# Tuning a helical minibinder against a GatB/YqeY domain-containing protein

The binder covers a mostly helical surface of a GatB/YqeY domain-containing protein from Pogseptimavirus. Charged and polar side chains surround an exposed tyrosine there, with a short loop at one edge.

Target sequence, possibly one domain of the protein: MDFQNIRTTGSVYEAIQGAIEQARYTKDKEALSVFQYLVGEVSRQRTVNTSDSAVVPLVRKVQKRLVESVEQGATPEIQLTYLNSFIDAWLPKQATAKELEAMVNKAIEHLGDKANIGSVMKLLKQTNVPFDARFASTLIKEKLA

Starting binder, 63 residues: MSKRELFRELDGIFGKLYSKLNDFEEVVKKSSGLSPSEKRRLIAAADRARRAVMRVQSAVMEL

Predicted complex (target, then binder):
Amino acid sequence: MDFQNIRTTGSVYEAIQGAIEQARYTKDKEALSVFQYLVGEVSRQRTVNTSDSAVVPLVRKVQKRLVESVEQGATPEIQLTYLNSFIDAWLPKQATAKELEAMVNKAIEHLGDKANIGSVMKLLKQTNVPFDARFASTLIKEKLA
Amino acid sequence: MSKRELFRELDGIFGKLYSKLNDFEEVVKKSSGLSPSEKRRLIAAADRARRAVMRVQSAVMEL
């Protein structure tokens, strides 16, 4: 299933809808189920919000859940493969753990004795490089302990 | 209702079914009252249910 050739443009939510249509056309039940699951997650929010700012975090949350499910043997690896391929094509790339650690180290070095959770996080956000904020907070706490 | 509109509505229903099965698994995983083996048994049961939902999905896909 090649999701990079989906004929939709614009939002990530529209791309999910295109992936569903393509999966139905190719009769790929594993692809169809993972993208239907994403639609289900979006649609069960109290206020349905299909903007990228709402949908992108949901997709990444589902990705984390799917990794755990595959590791436990509850979900076929192919579903995670499809989701990862979709993410690579449509979502902004995040800093890797190594890249984020380097960013945190540089921020701490720059701030010196003024480094704390808040000041380091502020500098990280000013880079405009997407990153996992919870993981960043954990790294900062460990380095400043 | 057109066939296209029907499929869109069913996509939402299937998505919610998958979401609820995953909610079930989250509750089980976070439970302090279940042993690891009891958790694995319940997650395996949820997996079988997910496969059954996919069989219903396959029937729709063949239309």

Binder helix 1 runs across target R24, Q36, Y37 and R44, while helix 2 meets the stretch from target K27 to Q36 and the loop around target A74. All structures and binding effects here are computed, not measured. Each variant builds on the best design so far and is compared with it. Residues belong to the binder unless marked as the target's.

## 1. F7I/K39R

Applied to this binder, F7I/K39R is predicted to be very detrimental to binding. F7 rests against target R24, whereas K39 has no lasting contact. Isoleucine may miss the ring's flat fit against arginine, but the variant cannot be placed reliably, so its contacts are unknown.

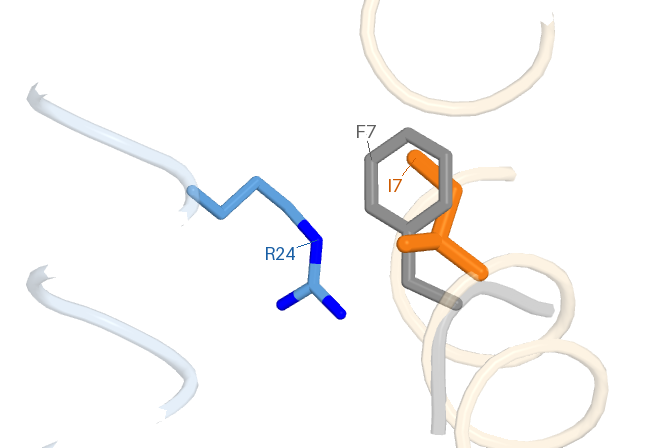
F7I overlaid on the earlier pose near target R24, with the old side chain gray, the new one orange and target residues blue. In every panel, a dashed line is a polar contact in that particular model; the discussion ignores those that don't recur across predictions.

## 2. F7Y/G15W

At a quick pass, F7Y/G15W seems to hurt predicted binding badly. G15 lies just against target Q36, Y37 and G40, so tryptophan probably lacks room. No dependable pose emerges, and the hydroxyl added at position 7 could also contribute.

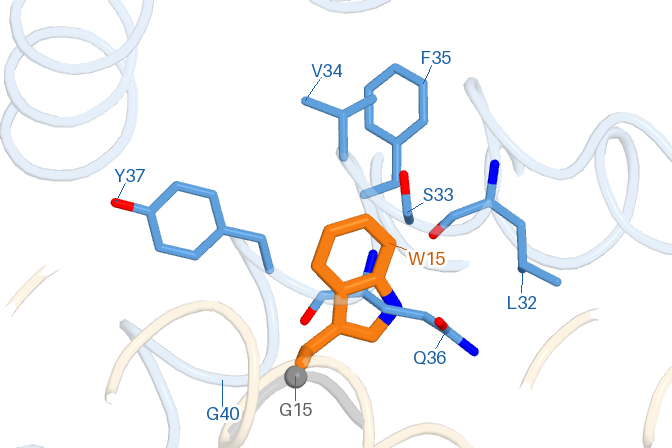
G15W overlaid on the earlier pose, with target L32 through Y37 and G40.

## 3. S19L/D23I

The S19L/D23I variant is expected to associate far less readily than the best design so far. S19 hydrogen-bonds to target E41, and D23 forms a salt bridge with target R44. Hydrocarbon side chains can do neither, which plausibly explains the loss.

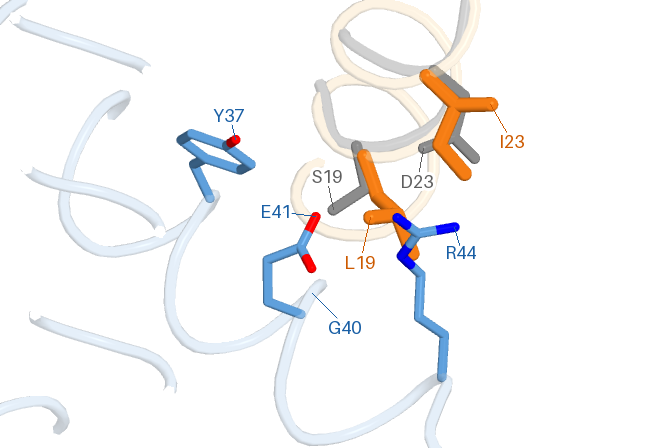
S19L/D23I overlaid on the earlier pose, with target Y37, G40, E41 and R44.

## 4. F7Y/Y18L

F7Y/Y18L is predicted to be detrimental to binding. Y18 spreads across target S33, Q36 and Y37, a patch that leucine may cover less fully. The new pose is uncertain, and F7Y may share the blame.

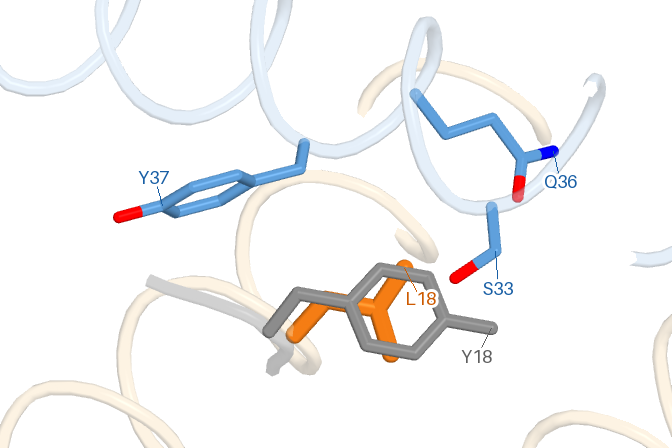
Y18L beside target S33, Q36 and Y37.

## 5. D23E/E62D

D23E/E62D seems to hurt modelled binding severely. Both changes preserve charge, but glutamate lengthens the side chain paired with target R44, while aspartate shortens one that only grazes target K27. The salt bridge may need a particular reach, though no trustworthy pose confirms this.

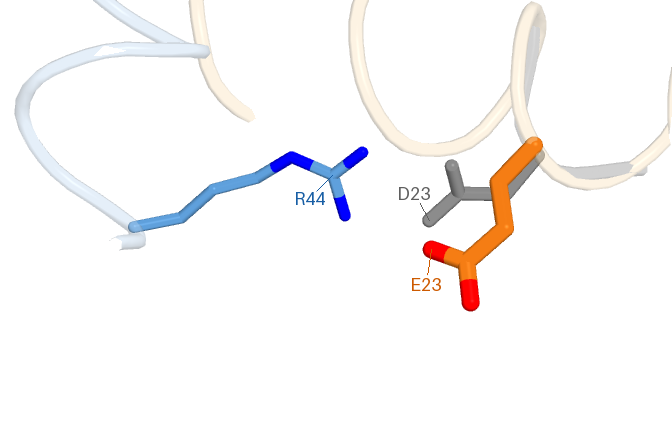
D23E overlaid on the earlier pose beside target R44.

## 6. D11L/Y18N

With D11L/Y18N, the binder is expected to associate much less readily. Leucine cannot reproduce D11's salt bridge to target R24 or its hydrogen bond to target Q36, and asparagine gives up Y18's ring. Either loss might be enough.

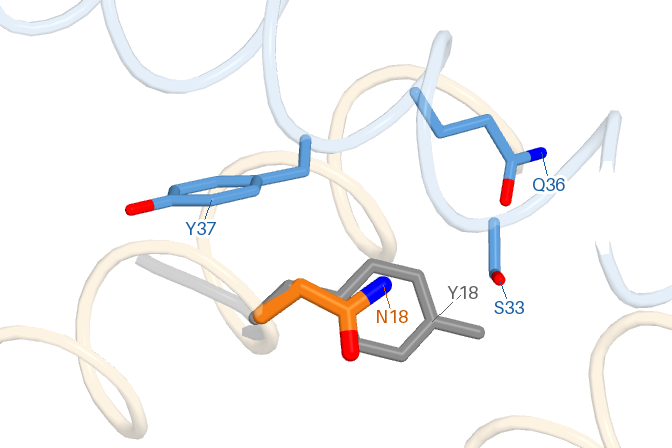
Y18N overlaid on the earlier pose, with target S33, Q36 and Y37.

## 7. M61F

On its own, M61F is predicted to be highly detrimental to binding. M61 nestles against target K27 and K29. A rigid ring may not fit where flexible methionine does, although the variant's placement is too uncertain to show a clash.

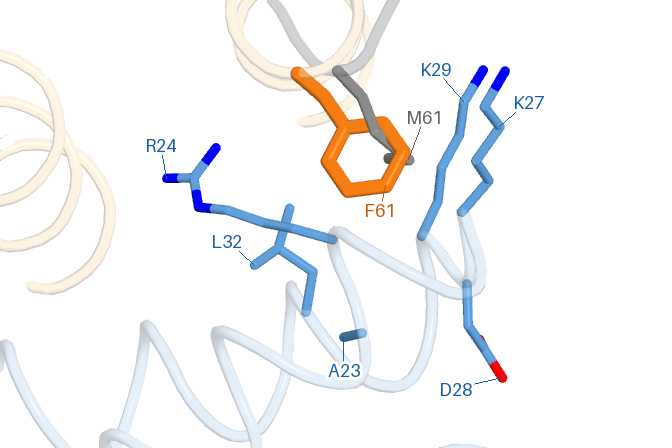
M61F among target R24, K27, K29 and L32.

## 8. F7W/Y18T

A quick look at F7W/Y18T suggests much weaker predicted binding. It enlarges the ring beside target R24 and leaves a short, branched side chain facing target S33, Q36 and Y37. Crowding and lost coverage are both plausible causes.

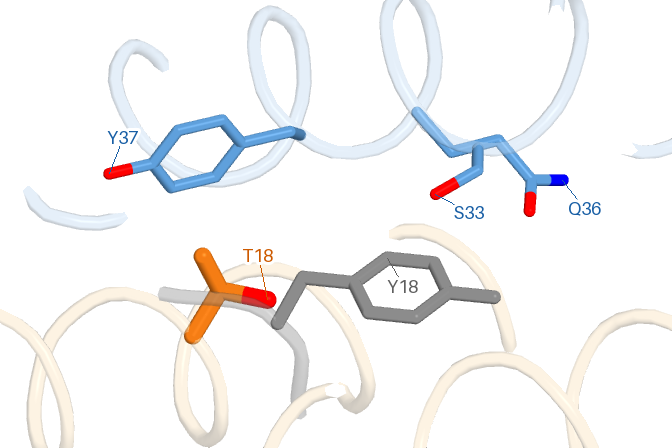
Y18T facing target S33, Q36 and Y37.

## 9. Y18L/R51M

The Y18L/R51M variant is modelled as associating far less readily. Besides losing the tyrosine, it replaces R51, which leans on target P76. The drop exceeds that of F7Y/Y18L, hinting that R51 matters, but neither variant isolates a change.

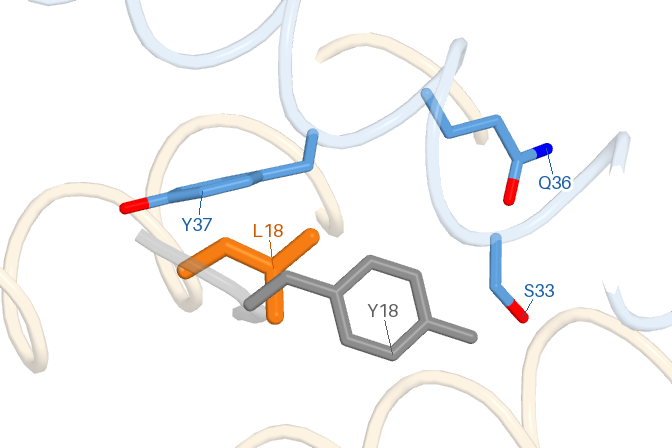
Y18L with target S33, Q36 and Y37.

## 10. K16Q/M54Q

Applied together, K16Q/M54Q is predicted to be beneficial for binding. K16 only brushes target G40 and S43, whereas Q16 hydrogen-bonds to that serine. M54 lies against target K29, E30 and S33, and Q54 hydrogen-bonds to the latter two. Y18 and Q57 also gain hydrogen bonds to target S33.

Glutamine both donates and accepts hydrogen bonds, which probably suits these polar patches. The changes share the credit, and both carry forward.

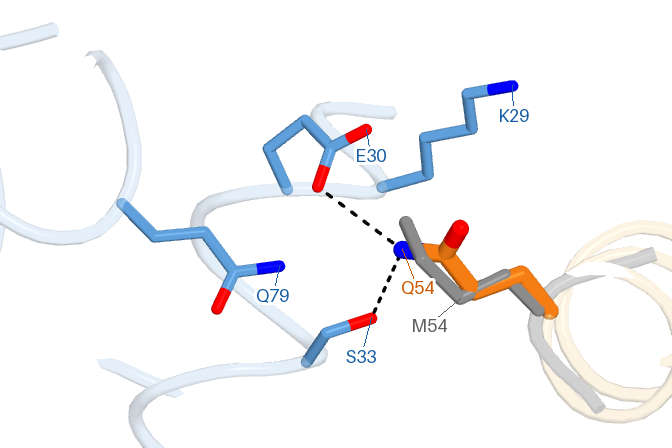
M54Q near target K29, E30, S33 and Q79.

## 11. K29F

K29F seems neutral for predicted binding. Binder K29 hydrogen-bonds to target Q72 but sits near the like charge of target R65. Phenylalanine instead lies against target Q72, while D23 gains a salt bridge to target R65 and I43 reaches target A74. These gains may simply offset the lost hydrogen bond. The change is not kept here.

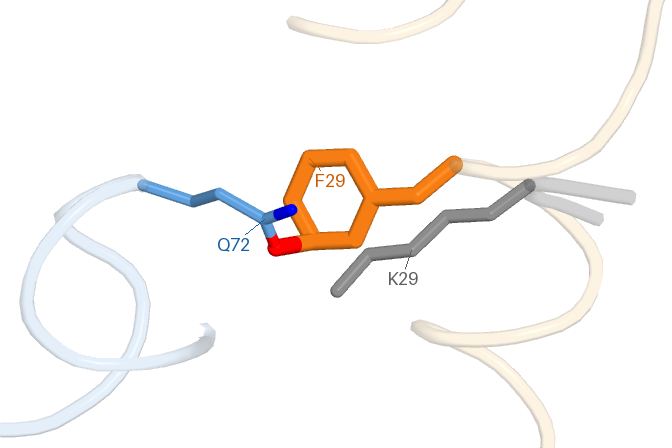
K29F beside target Q72.

## 12. Y18S/Q54R

The Y18S/Q54R variant is expected to associate far less readily than the best design so far. Y18 and Q54 both hydrogen-bond to target S33, so this disturbs two parts of one network. Arginine could in principle pair with target E30, but no reliable pose supports that.

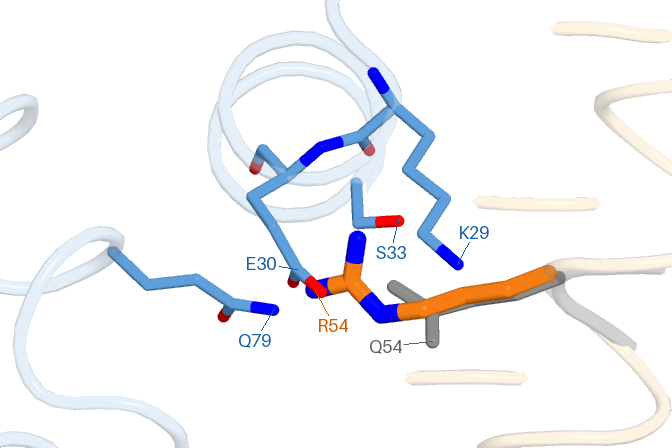
Q54R overlaid on the earlier pose, with target K29, E30, S33 and Q79.

## 13. R8Y/Q57K

R8Y/Q57K is predicted to be strongly detrimental to binding. In the best design so far, R8 pairs with target E21 and hydrogen-bonds to target Q17. Q57 touches target L32 and hydrogen-bonds to target S33 and the backbone of target K29. Tyrosine forfeits the salt bridge and lysine adds positive charge near a target lysine, so either could be responsible.

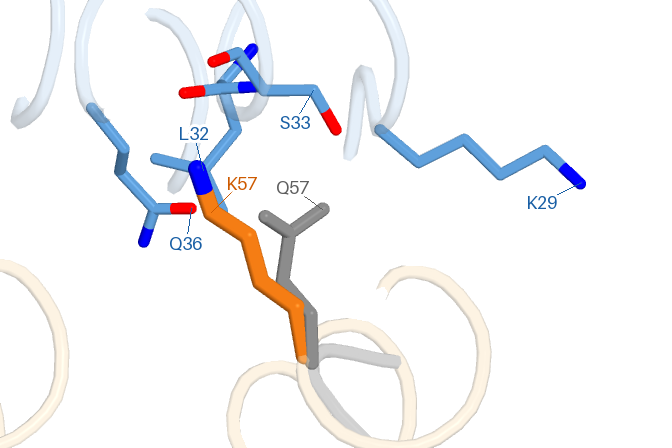
Q57K overlaid on the earlier pose, with target K29, L32, S33 and Q36.

## 14. D47S

At a quick pass, D47S seems to help predicted binding. Both side chains sit against target A74, so that contact explains little. Elsewhere, E25 gains a hydrogen bond to target S69 and contact with target A74, and I43 meets target Q72, which loses its hydrogen bond from binder K29. A smaller, uncharged residue may let the target loop settle closer. D47S carries forward.

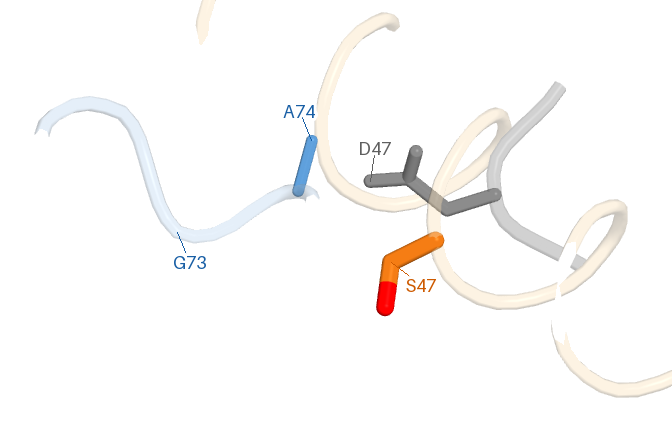
D47S next to target G73 and A74.

## 15. G12V/K29F

With G12V/K29F, the binder is expected to associate more readily. V12, like the glycine, only skims target V39, G40 and S43. F29 trades the lysine's current salt bridge with target E68 for contact with target Q72.

Replacing glycine might steady helix 1, or the ring might fit better after D47S. K29F alone was neutral in a different background, so the credit cannot be divided. Both changes are kept.

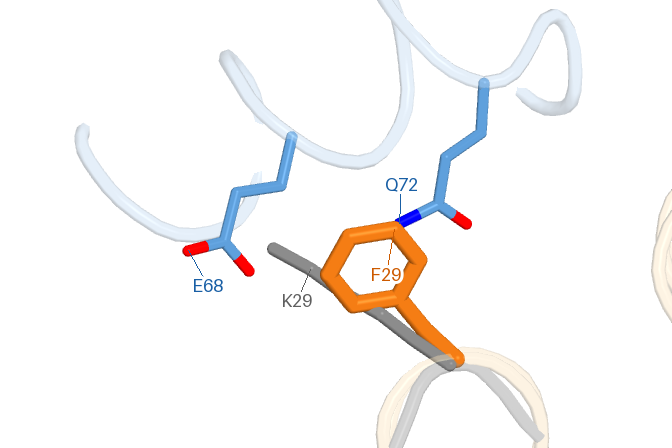
K29F with target E68 and Q72.

## 16. S58E

Applied to this binder, S58E is predicted to be neutral for binding. S58 has no consistent partner, while glutamate lies along target K29 and forms a salt bridge with it. The cost of shedding water may cancel that attraction. S58 stays.

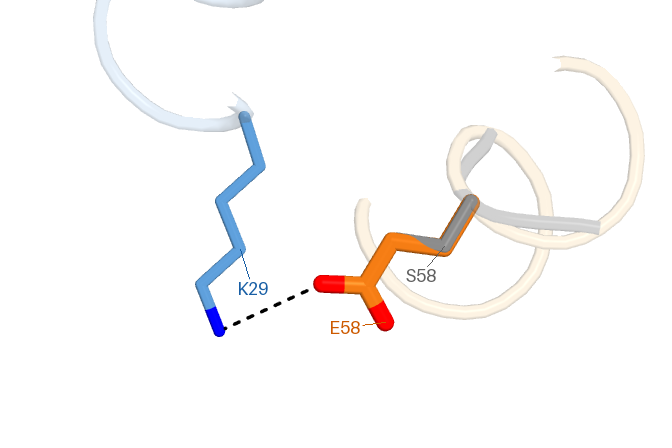
S58E beside target K29.

## 17. R50H/Q57T

R50H/Q57T seems to leave modelled binding about the same. R50 hydrogen-bonds to target T75 and the backbone of target A74, while Q57 touches target L32 and hydrogen-bonds to target Q36. Their replacements make only glancing contact, and N22 loses its hydrogen bond to target Y37. The contacts do not explain why this costs so little. Neither change is kept.

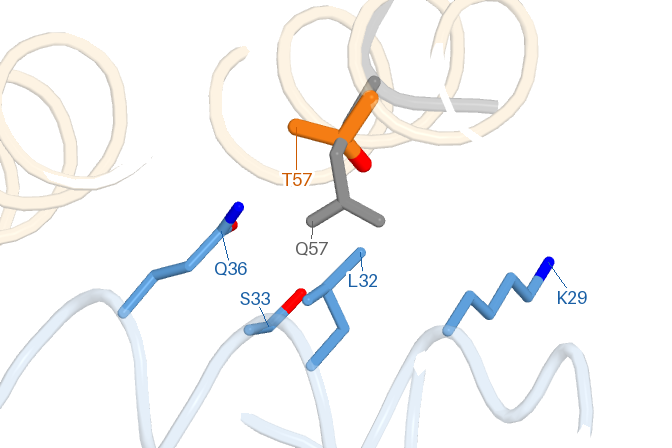
Q57T near target K29, L32, S33 and Q36.

## What this target wants

The best design overall carries G12V/K16Q/K29F/D47S/M54Q. It is predicted to bind far better than the start, with a confidently modelled interface.

Final sequence: MSKRELFRELDVIFGQLYSKLNDFEEVVFKSSGLSPSEKRRLIAAASRARRAVQRVQSAVMEL

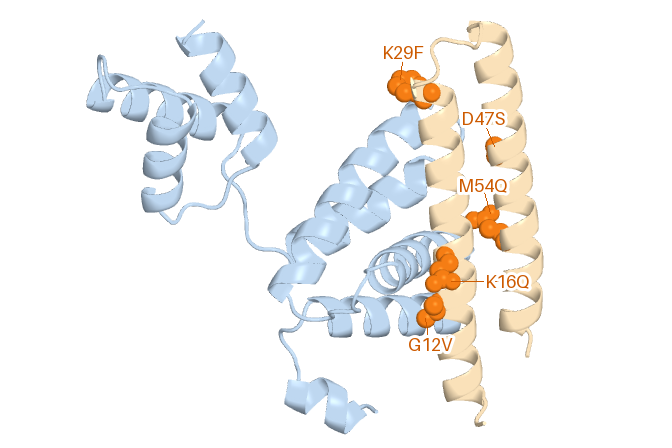
The whole final complex, with the target pale blue, the binder pale orange and side chains that differ from the start as orange spheres.

The predictions favor keeping helix 1's aromatic residues: F7 against target R24, F14 against target Q36, and Y18 across target S33, Q36 and Y37. Every variant replacing F7 or Y18 fares worse, though always with a second change. Around these rings they favor matched polar partners: R8 for target E21, D11 for target R24, S19 for target E41 and D23 for target R44.

They also favor glutamines at 16 and 54, tested together, for the target's serines, a small neutral residue at 47 beside the loop, and flexible methionine at 61. V12 and F29 are favored as a pair, while positions 50, 57 and 58 show some tolerance.

The predictions argue against phenylalanine at 61 and, less cleanly, against bulk at 15, positive charge at 54 or 57, and hydrophobic replacements for the polar anchors. An extra salt bridge does not guarantee better predicted binding.